# Editing a minibinder against a bacterial acylphosphatase

The target was a bacterial acylphosphatase, a small enzyme that hydrolyses acyl phosphates.

Target sequence: MQPRCLLLRISGRVQGVGFRYHTRSEAIRLGVTGWVRNLPDGRVEACICGSDGILEHMQQWLRHGPAMARVDDIEYLPATPTSTWTNFTILE

Its site comprised the G16–G18 loop, the following helix bearing R20, Y21, H22, R24 and S25, and neighbours including R13 and the nonpolar loop residues A67 and M68.

The starting minibinder had 68 residues: MRFEDLSEEEQRQVIRFFAELERIPFGRRLFNRPPTEEDERELARRFPSPRHELARRYFLEQMRELYQ

The two are predicted to dock like this:
Amino acid sequence: MQPRCLLLRISGRVQGVGFRYHTRSEAIRLGVTGWVRNLPDGRVEACICGSDGILEHMQQWLRHGPAMARVDDIEYLPATPTSTWTNFTILE
Amino acid sequence: MRFEDLSEEEQRQVIRFFAELERIPFGRRLFNRPPTEEDERELARRFPSPRHELARRYFLEQMRELYQ
């Protein structure tokens, strides 16, 4: 059985507010693997992988983010799981 | 200290400070590990103005919480 992965693009005041770092902290707390990065257009992109229940909790968190952030929209992209991520990484 | 309890001016100061740190190598390193006493001293040396005092304290508090 393969873990489920979601590829997300998050819009709003999400860069320069600690979003990536809090996303990693929450992912580690929940056992979510994958990565998060800033996009040149001001959005944050994340790949989150795990069981359906864990991913549901992670998505609930991402709708709000850390206190400094304002999440306006989350776009779900087609994703093919091709990774064996064992941790959660911030990509520069 | 909680972000929502800060005044609007204080909130802008904290946001600007975080954004400044993310743009420089020193700041990016601080986001990736628990802060040390040396990190705190270096942060104060680089951002010595009293106007940065709140933002520095808020940043350190957030990083300590993040990496407990």

Each candidate was made by editing the current lead, the best binder up to that point, and was compared with it. All structures and changes in binding were computed, not measured.

## F18→N and E38→A

Binder edits F18→N in helix 1 and E38→A in helix 3 gave a predicted loss. Neither this candidate nor the starting design could be placed reliably on the target, so contacts offered no explanation.

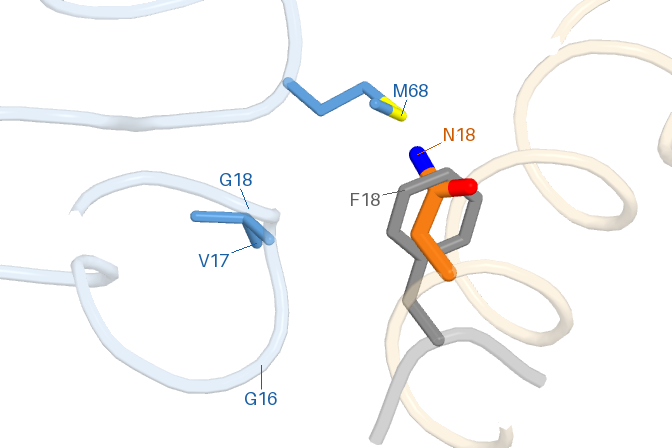
F18→N near target G16–G18 and M68, with the old side chain gray, the new one orange and target residues blue. Throughout, dashed lines are the polar contacts of just the one model drawn; some don't hold up in repeat predictions, and the text doesn't count them.

## N32→Y and L66→V

Pairing N32→Y in helix 2 with L66→V in helix 4 was expected to hurt. The binder's placement stayed uncertain, as did the cause.

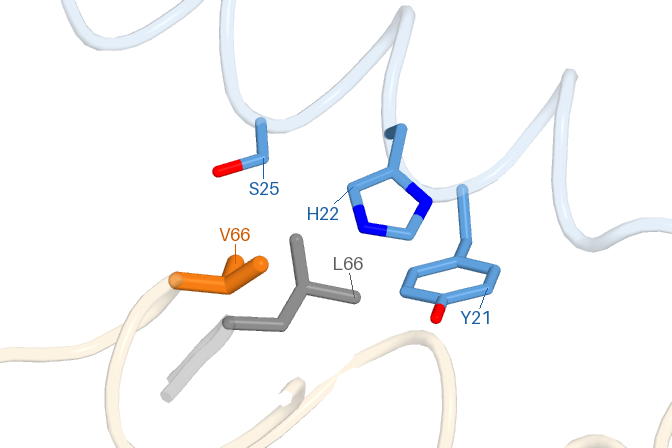
L66→V beside target Y21, H22 and S25.

## A19→Y and L66→Y

With A19→Y in helix 1 and L66→Y, the modelled interaction got weaker. Again there were no trustworthy contacts to interpret, and the starting design remained the current lead.

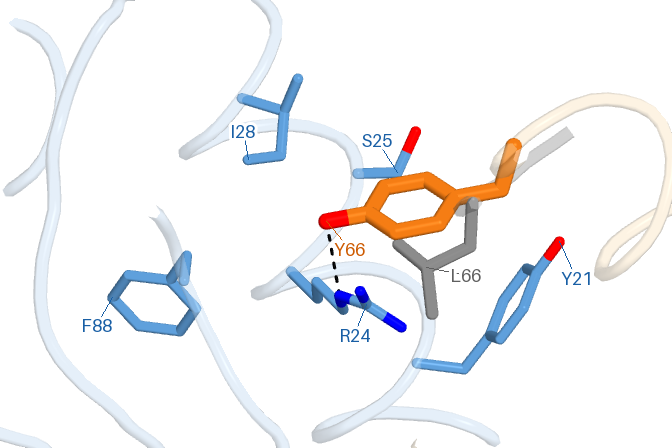
L66→Y near target Y21, R24 and S25, with the old binder overlaid on the new pose.

## A19→D and N32→L

A19→D and N32→L brought a predicted gain, and this candidate became the current lead. A credible pose emerged, with binder L32 against target Y21 and binder D19 grazing target G16. Leucine plausibly suited the aromatic ring better than polar asparagine, though neither edit was tested alone.

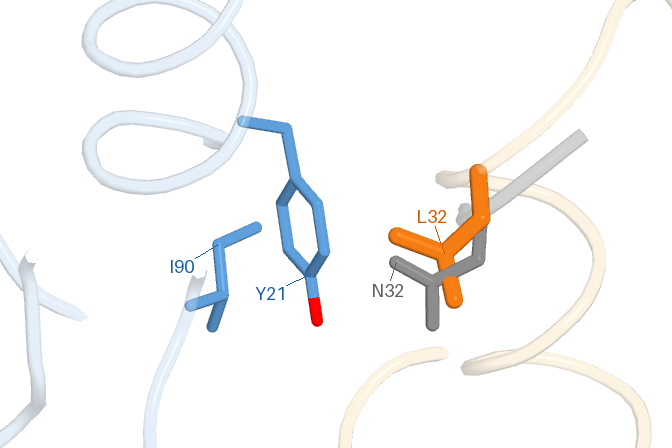
N32→L beside target Y21 and I90.

## F18→L and L66→K

F18→L with L66→K was predicted to diminish binding. Binder F18 had rested against target M68, and binder L66 against target H22 and S25; now the pose was uncertain. Shrinking one side chain or charging the other may have disturbed that packing.

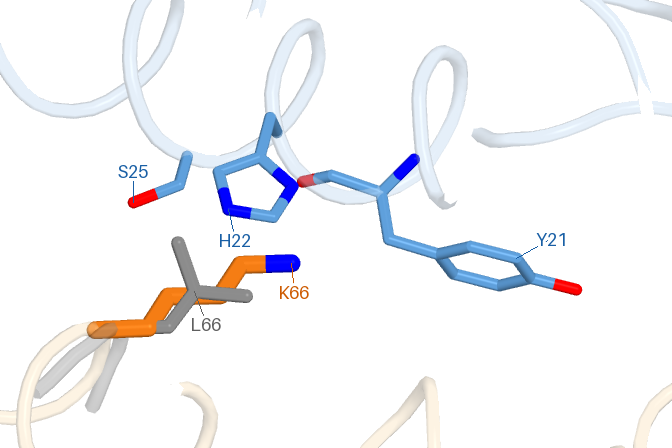
L66→K overlaid on the earlier pose, near target Y21, H22 and S25.

## F31→L and R33→G

F31→L in helix 2 and R33→G in the adjoining loop left predicted binding about the same, and were not kept. Leucine met target Y21 as phenylalanine had, suggesting that a ring was unnecessary there. Binder position 33 made no consistent contact either way.

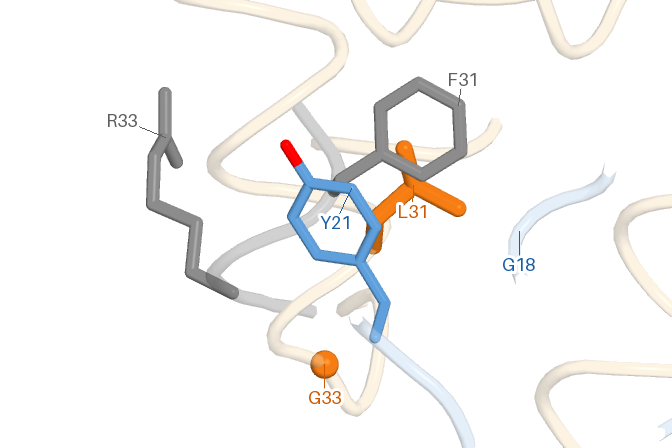
F31→L and R33→G with target G18 and Y21.

## E22→Y and F31→M

A large predicted loss followed E22→Y in helix 1 and F31→M. Binder E22 had formed a salt bridge with target R20 and lain against target G16 and Y21, whose side the binder's F31 also met. The candidate had no dependable pose, perhaps because tyrosine could not supply the negative charge.

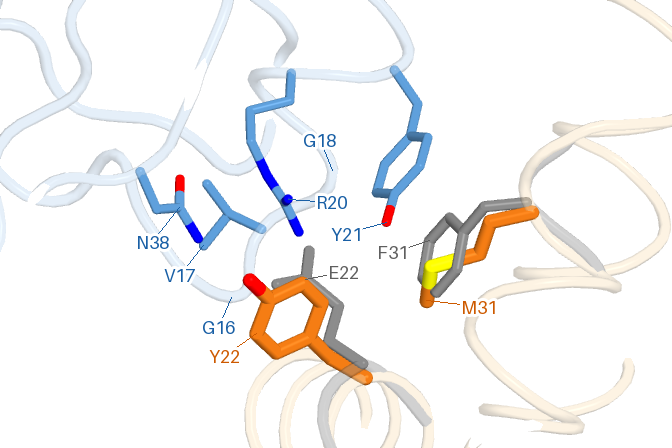
E22→Y and F31→M overlaid on the earlier pose, near target G16, R20 and Y21.

## E22→M and R28→I

E22→M, combined with R28→I in helix 2, was expected to hurt badly. The placement became unclear. Binder R28 had only brushed target Y21, while neutral methionine could not keep the salt bridge to target R20; either change could have contributed.

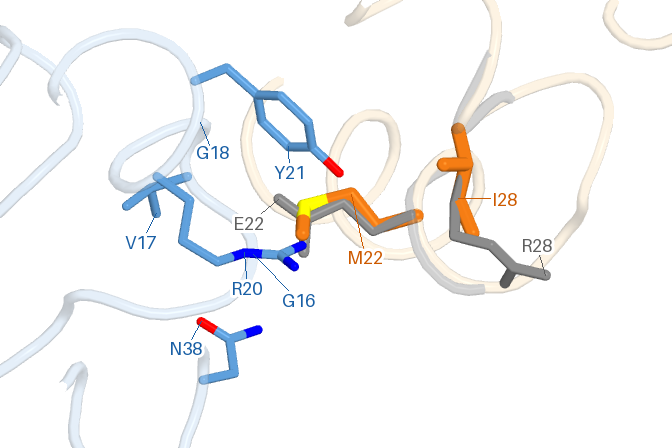
E22→M and R28→I overlaid on the earlier pose, near target G16, R20 and Y21.

## F3→M and F18→Y

The modelled interaction weakened with F3→M and F18→Y. F3, in the binder's opening loop, had covered target A67 and M68, sharing the latter with binder F18. A more flexible chain or an added hydroxyl may have suited this greasy patch less well, but the new pose was too uncertain to tell.

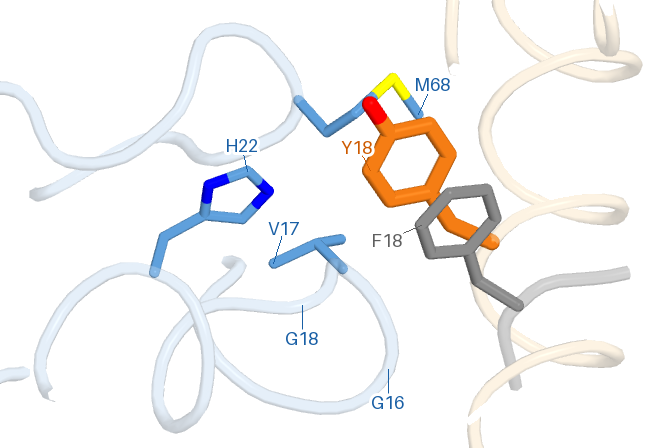
F18→Y near target G16–G18, H22 and M68.

## F3→V and F18→V

F3→V and F18→V produced a predicted loss. No reliable arrangement emerged, possibly because short valines could not reach across target A67 and M68 as the rings had.

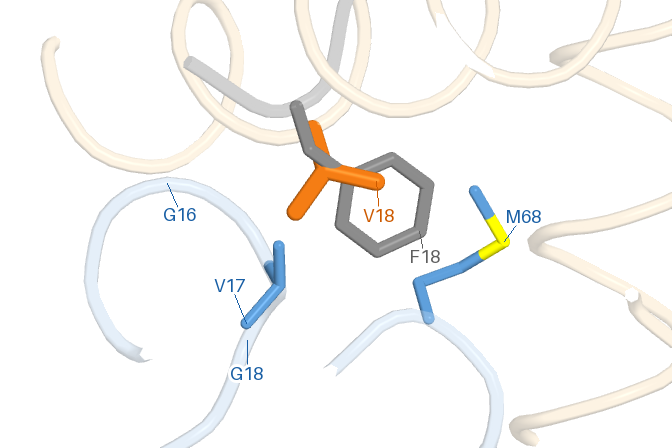
F18→V near target G16–G18 and M68.

## E22→Q and R28→S

E22→Q plus R28→S was predicted to diminish binding sharply. The pose was again unresolved. Glutamine resembles glutamate without its charge, so the result fitted a role for the bridge to target R20, although the binder's R28, lightly touching target Y21, was replaced too.

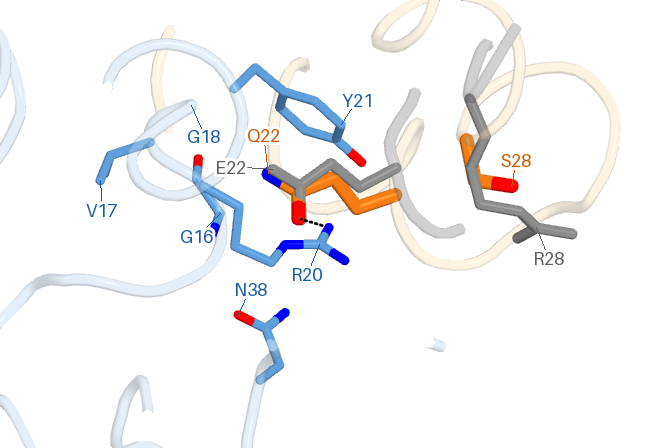
E22→Q and R28→S near target G16, R20 and Y21.

## R28→M and L32→Y

R28→M and L32→Y made the modelled interaction much weaker. Both original residues had met target Y21, the arginine only faintly, and the candidate could not be positioned convincingly. Tyrosine may have been too bulky for the leucine's place.

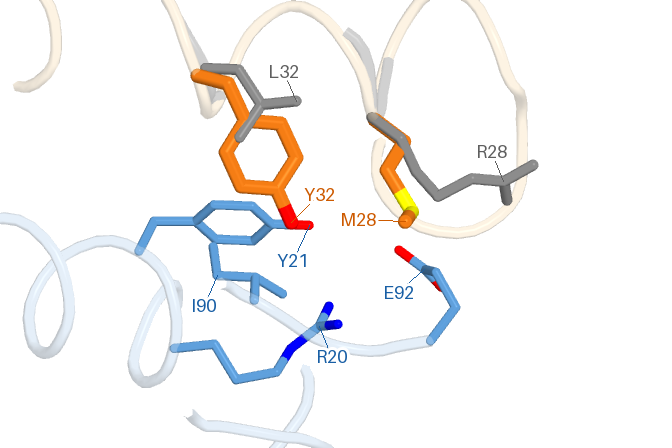
L32→Y and R28→M overlaid on the earlier pose, near target R20, Y21 and I90.

## F31→L and Q62→E

F31→L, together with Q62→E in helix 4, gave a large predicted gain, making this candidate the current lead. Binder L31 preserved the contact with target Y21. Where binder Q62 had lacked a consistent partner, E62 lay against target H22 and hydrogen-bonded to it, a natural role for a carboxylate beside histidine.

Elsewhere, binder D19 settled against target G16 with a hydrogen bond between their backbones, and binder E22 gained one to the backbone of target V17. The earlier neutral result for F31→L hinted that Q62→E mattered, but that candidate also carried R33→G, so the comparison was imperfect.

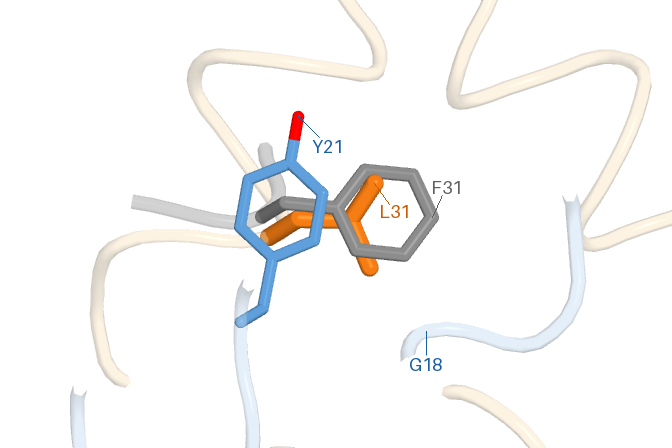
F31→L beside target G18 and Y21.

## I15→Y and L66→A

I15→Y in helix 1 and L66→A were expected to hurt substantially. Tyrosine kept isoleucine's contacts with target R13 and M68, reached target V17 and hydrogen-bonded to the M68 backbone. Alanine traded leucine's packing against target H22 and S25 for contact with Y21 and a hydrogen bond from its own backbone to S25.

Meanwhile, binder D19 and E22 lost their packing against target G16, and D19 its backbone bond. The new contacts apparently did not compensate for a poorer fit at that loop.

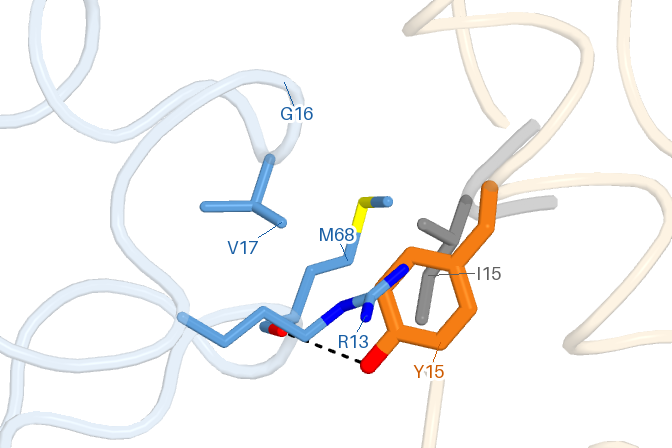
I15→Y among target R13, G16, V17 and M68.

## F18→Y and L32→N

Predicted binding fell steeply with F18→Y and L32→N. In the current lead, binder F18 met target M68, and binder L32 leaned on target Y21 and R24. The candidate had no well-defined pose, perhaps because both nonpolar contacts had been made more polar.

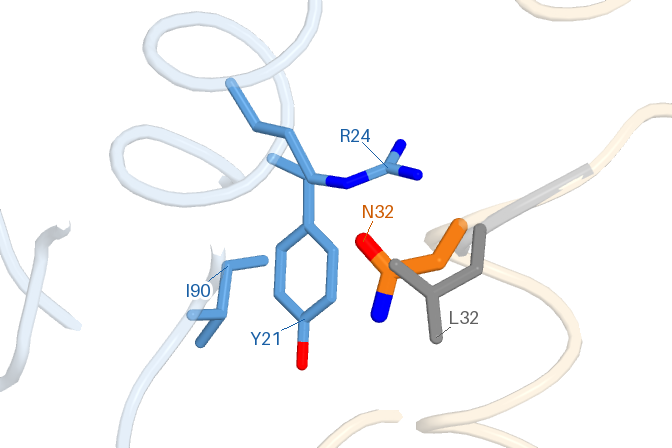
L32→N overlaid on the earlier pose, near target Y21, R24 and I90.

## F3→S and D19→A

F3→S and D19→A led to a large predicted loss. The placement became doubtful. Small, polar serine was probably a poor cover for target A67 and M68. Alanine could in principle keep the backbone bond to target G16, but may have fitted there less well than aspartate.

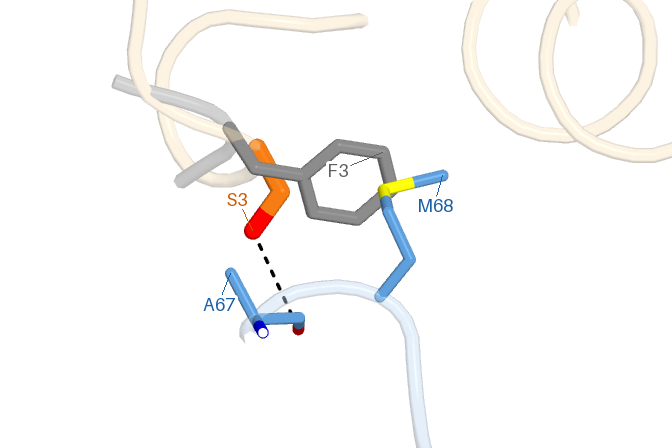
F3→S beside target A67 and M68.

## F17→L and F18→N

The helix 1 edits F17→L and F18→N were predicted to boost binding, and both entered the current lead. Binder position 17 had no lasting target contact before or after. Binder N18 still touched target M68, while adding contact with target V17 and a hydrogen bond to the G16 backbone.

Its amide may have suited the loop's exposed backbone. Yet F18→N with E38→A had been expected to hurt the starting design, so any benefit probably depended on context.

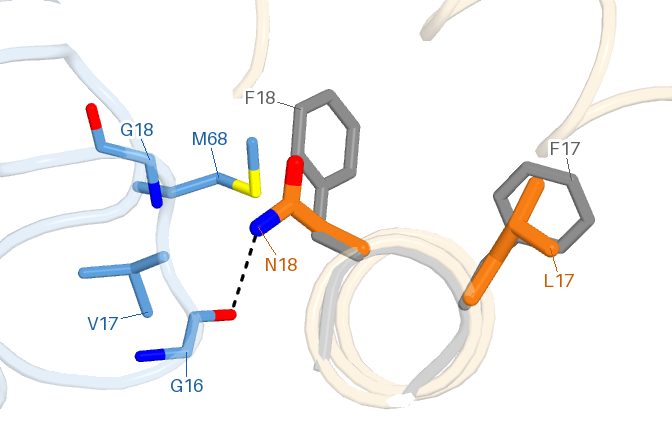
F18→N and F17→L with target G16–G18 and M68.

## F3→Y and Y58→R

The modelled interaction became far weaker with F3→Y and the helix 4 edit Y58→R. Binder F3 had covered target A67 and M68, which binder Y58 only skimmed. No secure pose remained; a hydroxyl or a positive charge may have been unwelcome beside that nonpolar patch.

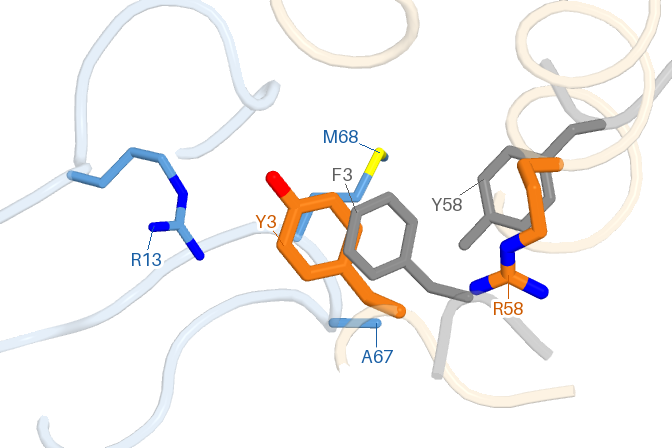
F3→Y and Y58→R near target R13, A67 and M68.

## What this target wants from a binder

The best design was the candidate that added F17→L and F18→N to A19→D, N32→L, F31→L and Q62→E. It showed a large predicted gain over the start and a confidently modelled interface.

Final sequence: MRFEDLSEEEQRQVIRLNDELERIPFGRRLLLRPPTEEDERELARRFPSPRHELARRYFLEEMRELYQ

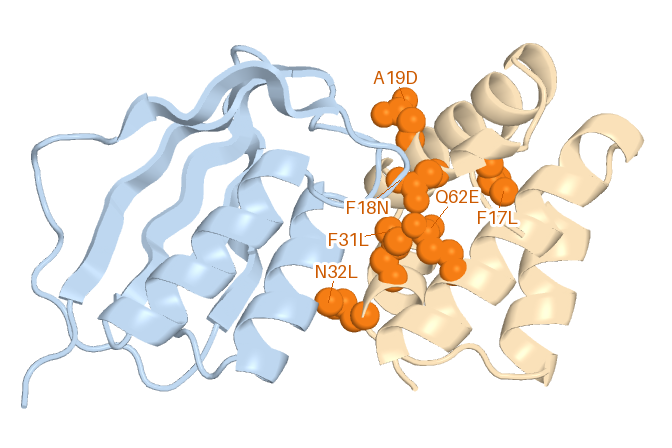
The final complex, with the target pale blue, the binder pale orange and side chains that differ from the start as orange spheres.

The predictions favored a polar centre. Binder E22 paired with target R20 and hydrogen-bonded to the G16–G18 backbone, while binder N18 and the backbone of D19 also engaged target G16. Another acid, binder E62, met target H22.

Around that centre, they favored nonpolar side chains: binder F3, V14 and I15 against target M68, leucines at binder positions 31 and 32 against target Y21, and binder L66 against target H22 and S25.

They disfavored removing the binder's charge at 22, replacing its F3 or L66, and putting tyrosine at its positions 15, 18 or 32. Because edits came in pairs, these preferences were inferences rather than isolated effects.